Scientist: A phenylalanine on the target's first helix lies amid the nonpolar side chains of this site. The target is a thioesterase domain-containing protein from Corynebacterium, and the binder is a helical minibinder of 65 residues.

The target sequence is: MKHSEIFEKFVAVSQTRPLNDEELQLINSHPQGLAGLIGLRFTHISADEIRSEVDVVPDHHQPWGVANGGLFCTITESTASVGSLILAGKPVVGVNNNTDFLKPVAEGTVTAVATPLYKGRRTQLWEVKISQGDVLLAASTLRTMVVQ

The starting binder is: STQAEEDALIIALFAFFMNGPPEEYADLVIRAAEKALESGKSAAEALELVKKFSGNPEAAKRYLQ

A model of the two together, with the target as the first chain:
């Protein structure tokens, strides 16, 4: 079984239905890389929407005791890139991450919701909103491009 | 094996691969899952092996022997 075959089969499942709870647990079971470093977990994966959560802890803080804006950029990138993989059916890379930091947050769980704005032949555009409860903390657009 | 069990196995393999293990280690886990299926184990049984071997390349090597 080739790595590309695993990729293709994952994309096929995700394009037909949302991942169920067991499948989300499997996705979240071995967090690594930058998403793993910040404690990102996925809470919904489908072709139409990706949701994730991060618990804000002191390791995420800038020197003045609130989450660094880079945390929001990382959440945006990690969350929407999975959506682009599913929509494109191919690996993607980020091209532009434009994130507006609207309100500070020091602790507790933040939730990201990524929804597609545009799918071109080789590029995808996503809107990502990061909130704590009803409070909008950050709003972003992420542009991705298929590799090749 | 049911479709649900096969899907879970694929997603577990994807999640492991997506997390960027060394290529040799990723290959061991994929080969162990293939061996399990070829030996007549279900997709659910192969999934349990993938979970066990994710983080333990020596266990994957022993299983392949």
């Amino acid at each position: 079984m080739k790595h590309s075959e695993i990729f293709e089969k994952f994309v096929a499942v995700s394009q037909t239905r949302p991942l169920n709870d067991e499948e989300l647990q499997l996705i979240n079971s071995h967090p690594q890389g930058l998403a793993g470093l910040i404690g990102l977990r996925f809470t919904h994966i489908s072709a139409d929407e990706i949701r994730s959560e991060v618990d804000v802890v002191p390791d995420h803080h800038q020197p003045w005791g609130v989450a660094n804006g880079g945390l929001f950029c990382t959440i945006t990138e990690s969350t929407a890139s999975v959506g682009s993989l599913i929509l494109a059916g191919k690996p993607v890379v980020g091209v532009n991450n434009n994130t507006d930091f609207l309100k500070p947050v020091a602790e507790g769980t933040v939730t990201a919701v990524a929804t597609p704005l545009y799918k071109g032949r080789r590029t995808q555009l996503w809107e990502v909103k990061i909130s704590q409860g009803d409070v909008l903390l950050a709003a972003s657009t992420l542009r991705t491009m298929v590799v090749q | 094996s049911t479709q649900a069990e096969e899907d879970a196995l694929i997603i577990a393999l994807f999640a492991f691969f997506m997390n960027g293990p060394p290529e040799e280690y990723a290959d061991l886990v994929i080969r162990a899952a293939e061996k399990a299926l070829e030996s007549g184990k279900s997709a659910a049984e192969a999934l349990e092996l993938v979970k066990k071997f994710s983080g333990n390349p020596e266990a994957a090597k022993r299983y392949l022997q």

Colleague: Every structure and outcome we discuss is computed rather than measured, so the effects are plausible but unverified.

Scientist: Each trial changes the running best, initially the starting design. Binder Phe14, on helix 1, sits against the target's Phe7, Phe10, Ile27 and Leu85. Does F14V hurt binding?

Colleague: Yes, it is predicted to hurt badly, and the binder has no reliable placement on the target. Valine is nonpolar but probably too short to fill the space among those side chains. Phe14 stays.

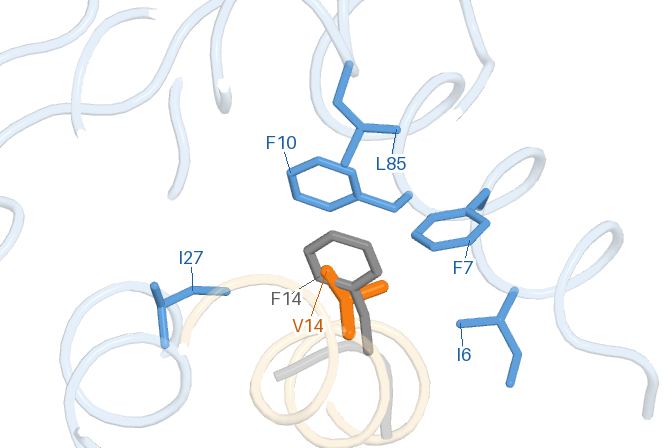
F14V, with the old side chain in gray, the new one in orange, and target residues Ile6, Phe7, Phe10, Ile27 and Leu85 in blue. Dashes in these pictures mark polar contacts in a single prediction; the text counts only contacts that most of the models share.

Scientist: Binder Asp7, on helix 1, touches target Val13 and forms a salt bridge with Arg17, though the target's negative Glu23 is close. What would you anticipate from D7A?

Colleague: A decline in predicted binding. Alanine only grazes Glu23, and binder Phe14 loses target Ile27. The salt bridge seems to be worth more than relief from the nearby like charge, so Asp7 remains.

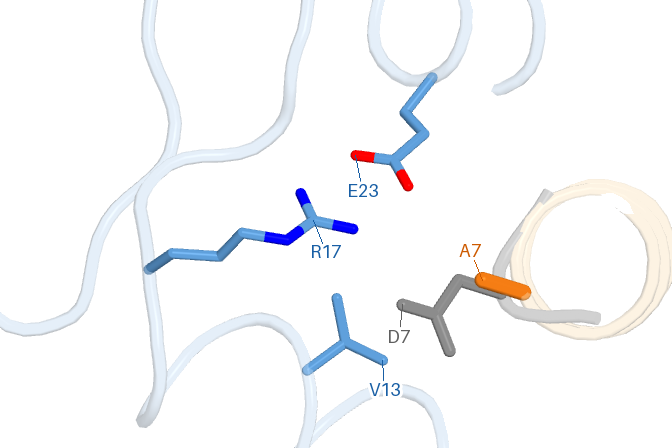
D7A beside target Val13, Arg17 and Glu23.

Scientist: Binder Ala8, also on helix 1, hardly reaches target Leu26. Verdict on A8W?

Colleague: Strongly detrimental in the prediction, so it is dropped. Tryptophan lies against target Glu22, Glu23 and Leu26, while binder Phe17 loses target Phe7. A bulky, rigid ring at this acidic edge may disturb how the rest of the helix sits.

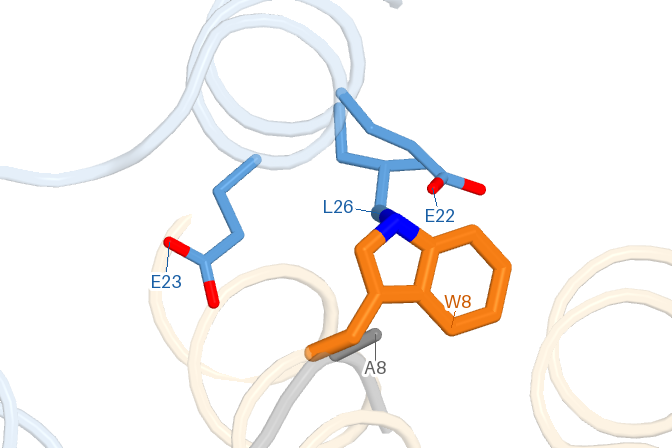
A8W with target Glu22, Glu23 and Leu26.

Scientist: Binder Ala15, on helix 1, rests on target Ile27. Does A15L impair binding?

Colleague: Yes, predicted binding is severely impaired, and no dependable bound arrangement emerges. The helix probably runs too close to the target here to accommodate leucine. Alanine stays.

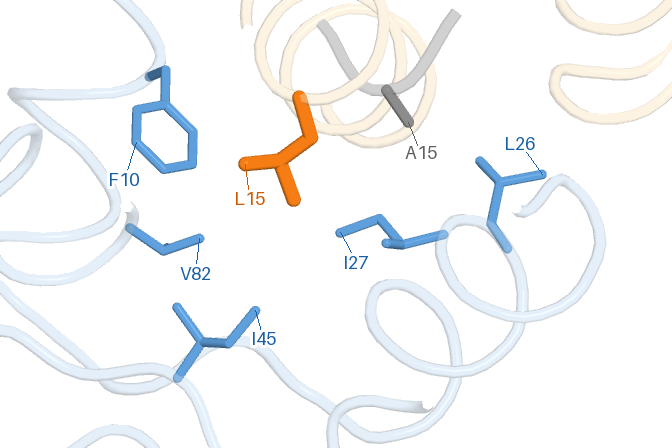
A15L among target Phe10, Leu26, Ile27, Ile45 and Val82.

Scientist: Ile11, on binder helix 1, meets target Phe10, Leu19, Glu23 and Ile27. Would I11R be a step backward?

Colleague: Yes, modelled binding worsens, so Ile11 is kept. Arginine touches target Phe10, Val13, Arg17 and Glu23, and hydrogen bonds to Thr16 and the backbone of Val13. But it leaves Leu19 and Ile27 and brings positive charge near Arg17, whose salt bridge with binder Asp7 disappears. Those costs apparently outweigh the hydrogen bonds and some new packing elsewhere.

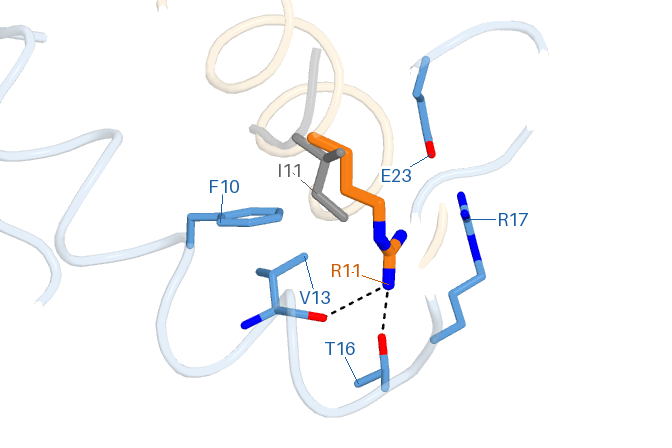
I11R, with the old binder laid onto the new pose, near target Phe10, Val13, Thr16, Arg17 and Glu23.

Scientist: Binder Phe17, late in helix 1, leans on target His3 and Phe7. Does F17K hurt?

Colleague: No, predicted binding is essentially unchanged. Lysine keeps both neighbors and hydrogen bonds to His3. Binder Leu13 and Met18 gain target Met1 and Phe7 respectively, while binder Ser54 loses target His30. A long flexible chain seems able to stand in for the ring, but without a gain the mutation is not carried forward.

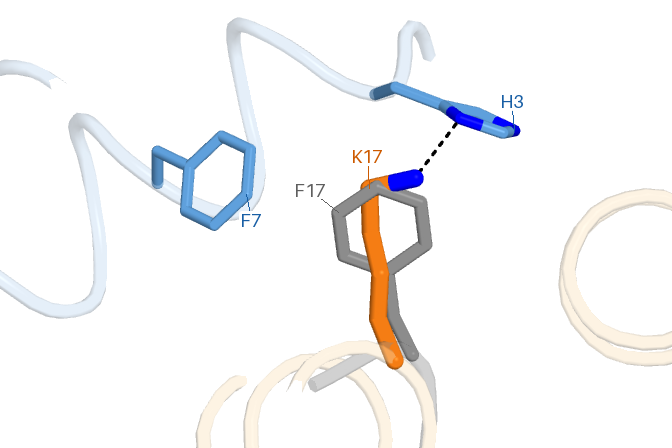
F17K next to target His3 and Phe7.

Scientist: On helix 3, binder Leu47 contacts target Leu26. If you tried L47N, what would you expect?

Colleague: Weaker computed binding. Asparagine scarcely touches Leu26. Binder Ile11 picks up that residue and binder Asn19 gains a backbone hydrogen bond to target Gln32, but neither seems to replace the nonpolar cover from helix 3. Leu47 stays.

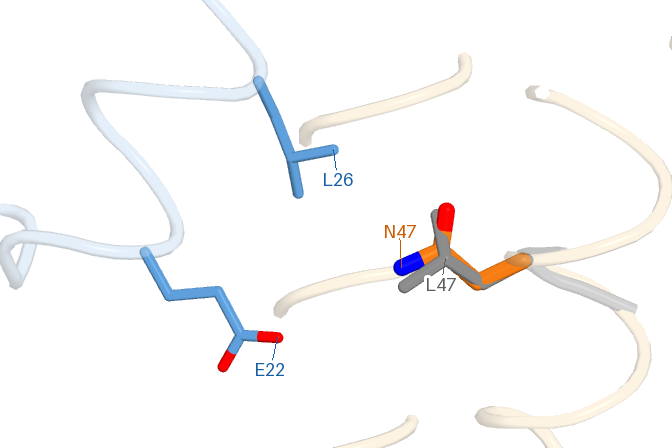
L47N with target Glu22 and Leu26.

Scientist: Binder Ala12 meets the same target Leu26 from helix 1. Your verdict on A12V?

Colleague: Predicted to be highly detrimental, with no trustworthy placement of the binder. Valine branches right beside the backbone, so it may crowd Leu26, and it also suits a helix less well. Ala12 is retained.

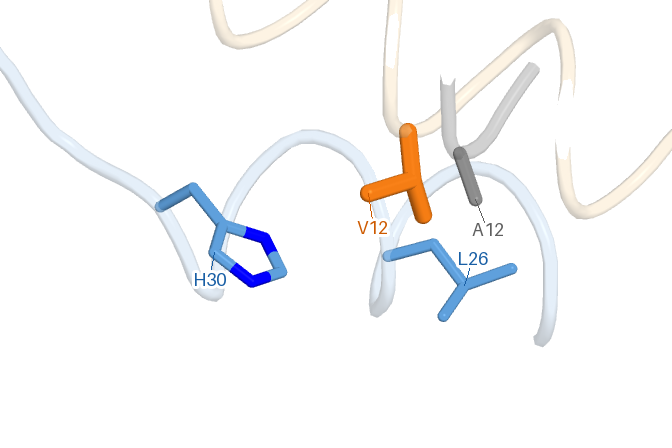
A12V near target Leu26 and His30.

Scientist: Binder Leu13, midway along helix 1, lies against target Ile6. Does L13A impair binding?

Colleague: Yes, greatly, according to the prediction. The complex is too uncertain to read new contacts from, but leucine's reach is probably needed to cover Ile6. The running best keeps it.

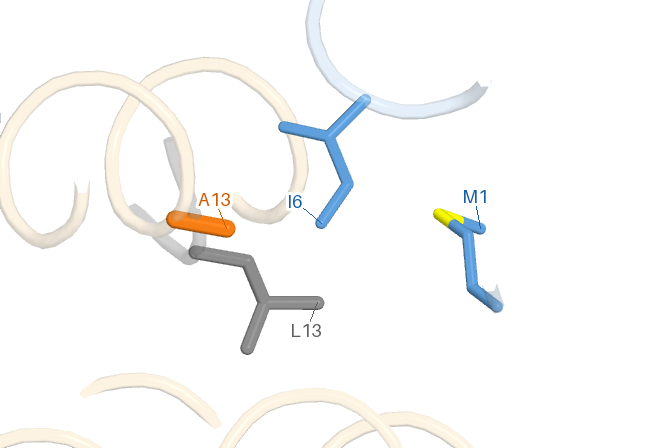
L13A beside target Met1 and Ile6.

Scientist: Back to binder Phe14, nestled among target Phe7, Phe10, Ile27 and Leu85. Would F14D be a step backward?

Colleague: Yes, predicted binding worsens sharply, and no convincing complex forms. Burying a carboxylate among nonpolar groups would strip away its water without offering a partner, which likely explains the loss. It is discarded.

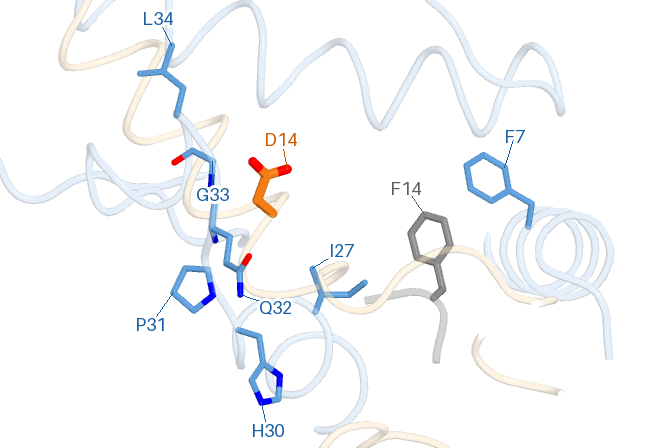
F14D, with the variant laid onto the earlier design's pose, near target Phe7, Ile27, His30, Pro31, Gln32 and Leu34.

Scientist: F14I puts a nonpolar side chain in place of that same ring. Does it hurt binding?

Colleague: Yes, it is predicted to hurt, though less than valine or aspartate. Isoleucine reaches target Ile6, Phe7 and Phe10 but misses Ile27 and Leu85. Phenylalanine stays, and its advantage appears to be that it spans the whole pocket.

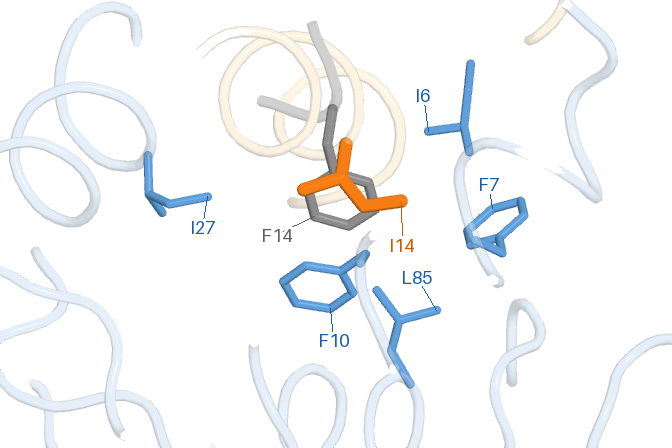
F14I among target Ile6, Phe7, Phe10, Ile27 and Leu85.

Scientist: A15G removes the methyl group that binder Ala15 sets against target Ile27. What outcome would you anticipate?

Colleague: A predicted decline, so Ala15 remains. Glycine makes only glancing contact with Ile27 and may loosen the helix. Given the leucine result, this spot seems to suit a side chain about the size of a methyl.

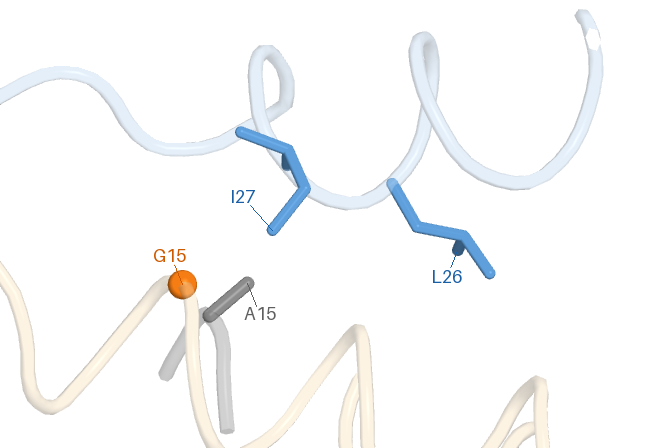
A15G with target Leu26 and Ile27.

Scientist: On helix 2, binder Glu34 touches target Met1 and hydrogen bonds to its backbone. Verdict on E34D?

Colleague: Beneficial in the prediction, and it becomes the running best. Aspartate keeps both interactions, and binder Leu13 now reaches Met1 too. The shorter chain may hold the target's amino terminus with less freedom to move, though such similar contacts leave the reason uncertain.

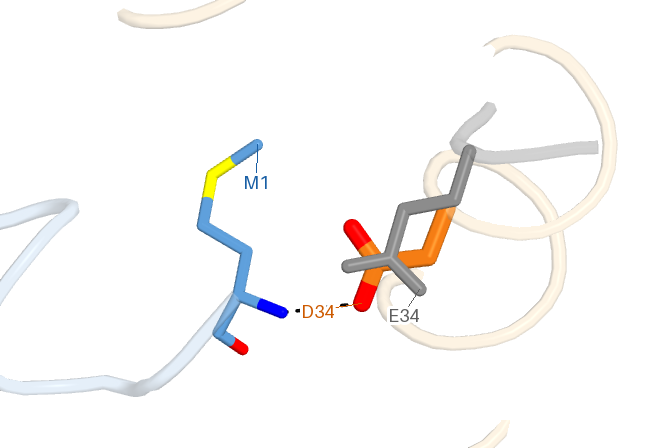
E34D beside target Met1.

Scientist: With Asp34 in place, consider binder Ala8 again, just brushing target Leu26. Does A8K impair binding?

Colleague: No, modelled binding is left intact. Lysine lies along target Glu22 and Leu26 and forms a salt bridge with Glu22. It can probably bend where tryptophan cannot, while an exposed salt bridge may add little in competition with water. Ala8 stays.

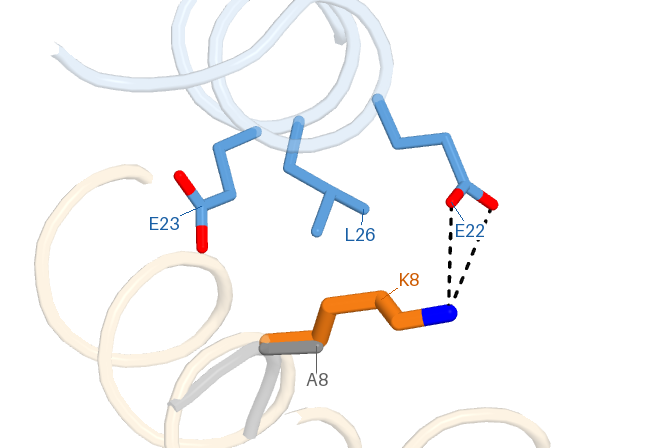
A8K near target Glu22, Glu23 and Leu26.

Scientist: Would A15Y, at the binder alanine facing target Ile27, be a step backward?

Colleague: Yes, a large one for predicted binding, so it is not kept. Tyrosine touches target Ile27 and His30 and hydrogen bonds to the His30 backbone. However, binder Phe14 and Met18 both lose Ile27, and Met18 also loses target Phe42. The ring seems to make its own contacts by prying its neighbors away.

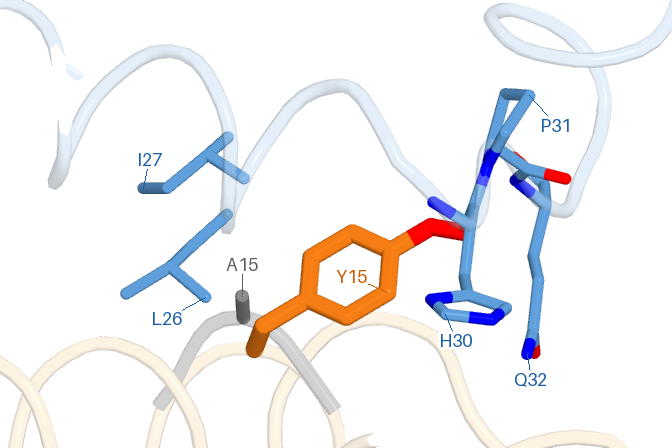
A15Y with target Leu26, Ile27, His30, Pro31 and Gln32.

Scientist: In the running best, binder Met18, near the end of helix 1, touches target Ile27 and Phe42. Does M18Y hurt?

Colleague: No, computed binding is about the same. Tyrosine settles on target Leu85 instead. Binder Leu13 and Asp34 stop packing against target Met1, and binder Asn19 loses its hydrogen bond to target His30. The contacts do not explain why that costs so little. Met18 is retained.

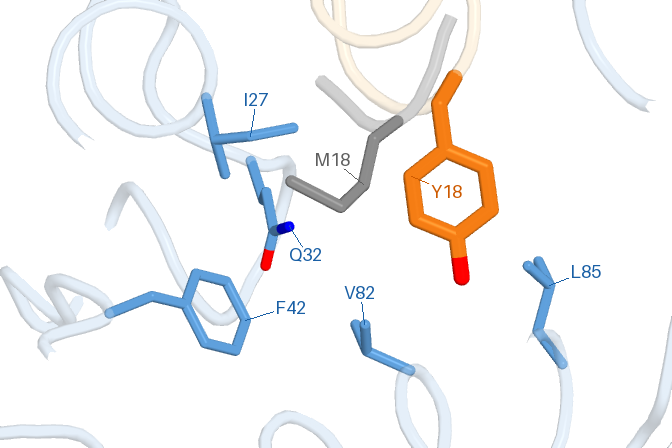
M18Y among target Ile27, Gln32, Phe42, Val82 and Leu85.

Scientist: Binder Asp34 rests against target Met1 and hydrogen bonds to its backbone. What would you expect from reversing the charge with D34R?

Colleague: A decline in modelled binding. Arginine loses the hydrogen bond and hardly meets Met1. A carboxylate probably suits the target's amino terminus better than a long, positive side chain does, so Asp34 stays.

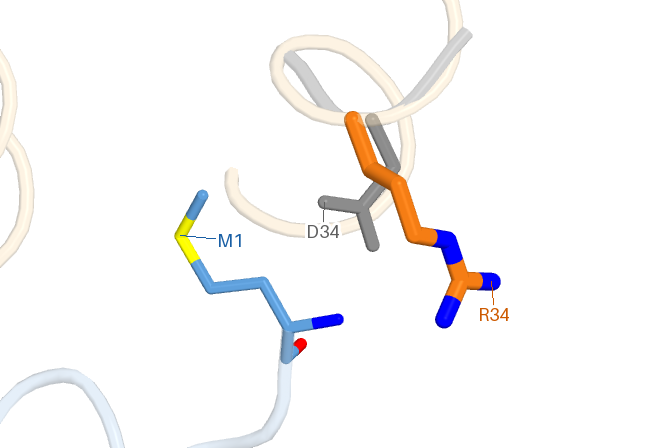
D34R next to target Met1.

Scientist: Binder Phe17 now contacts target His3, Ile6 and Phe7. Verdict on F17M?

Colleague: Predicted to be beneficial, and it joins E34D in the running best. Methionine keeps the same partners, although binder Met18 loses target Ile27 and Phe42, and binder Asp34 no longer packs against target Met1. The contacts alone do not account for the gain. Methionine, flexible like lysine but uncharged, may simply fit this surface more comfortably.

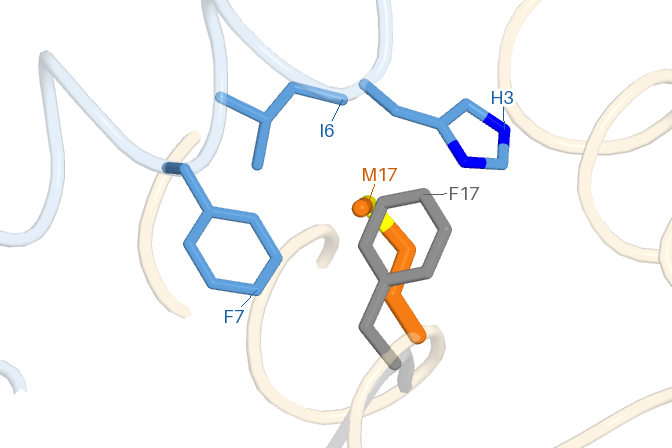
F17M with target His3, Ile6 and Phe7.

Scientist: Binder Asn19, at the end of helix 1, touches Gln32 in a target loop and hydrogen bonds to the backbone of target His30. Would N19S be a step backward?

Colleague: No, a predicted step forward, and it is kept. Serine gives up the hydrogen bond and rests against His30, which binder Ala15 and Phe16 now touch as well. The smaller residue may let the helix settle closer to the loop.

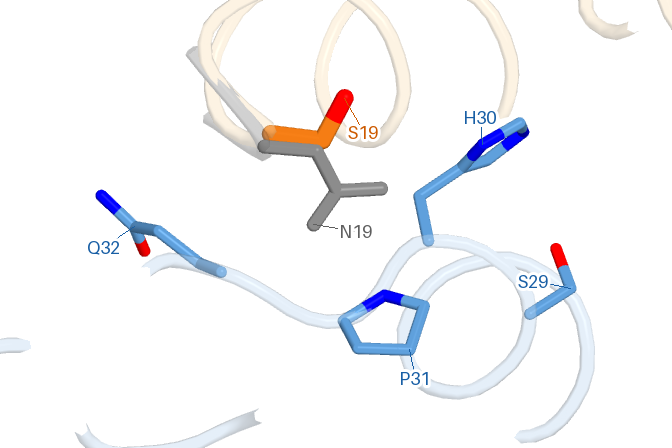
N19S beside target Ser29, His30, Pro31 and Gln32.

Scientist: Which design is best overall?

Colleague: The one combining E34D, F17M and N19S. It is predicted to bind far better than the starting design, and its interface is modelled with confidence.

Its sequence is: STQAEEDALIIALFAFMMSGPPEEYADLVIRAADKALESGKSAAEALELVKKFSGNPEAAKRYLQ

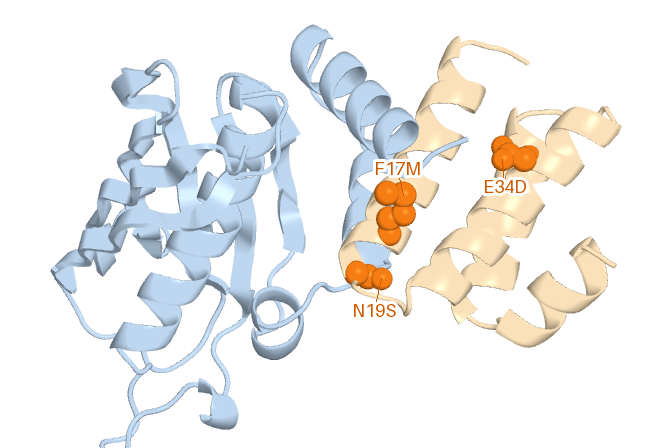
The whole final complex, with the target in pale blue, the binder in pale orange, and the side chains that differ from the start as orange spheres.

Scientist: So what does this target want from a binder?

Colleague: The predictions favor a closely fitted nonpolar face on binder helix 1. Its center is Phe14, whose ring spans target Phe7, Phe10, Ile27 and Leu85. Around it, binder Ile11 and Leu13 supply sizeable nonpolar side chains, and Leu47 on helix 3 covers target Leu26. At binder positions 12 and 15, which face target Leu26 and Ile27, alanine fares best of the residues tried.

Toward the edges, they favor binder Asp7 paired with target Arg17, a short acidic residue at position 34 by target Met1, methionine at 17 against target His3 and Ile6, and serine at 19 beside target His30. Binder positions 8 and 17 tolerate lysine, and 18 tolerates tyrosine, with no predicted gain.

They argue against shrinking binder Leu13 or Phe14, putting charged or polar groups at 11, 14 or 47, and removing the acids at 7 or 34. They also disfavor enlarging Ala12 or Ala15, glycine at 15 and tryptophan at 8. On this surface, a side chain's new contacts appear to count for little if they unseat the packing around it.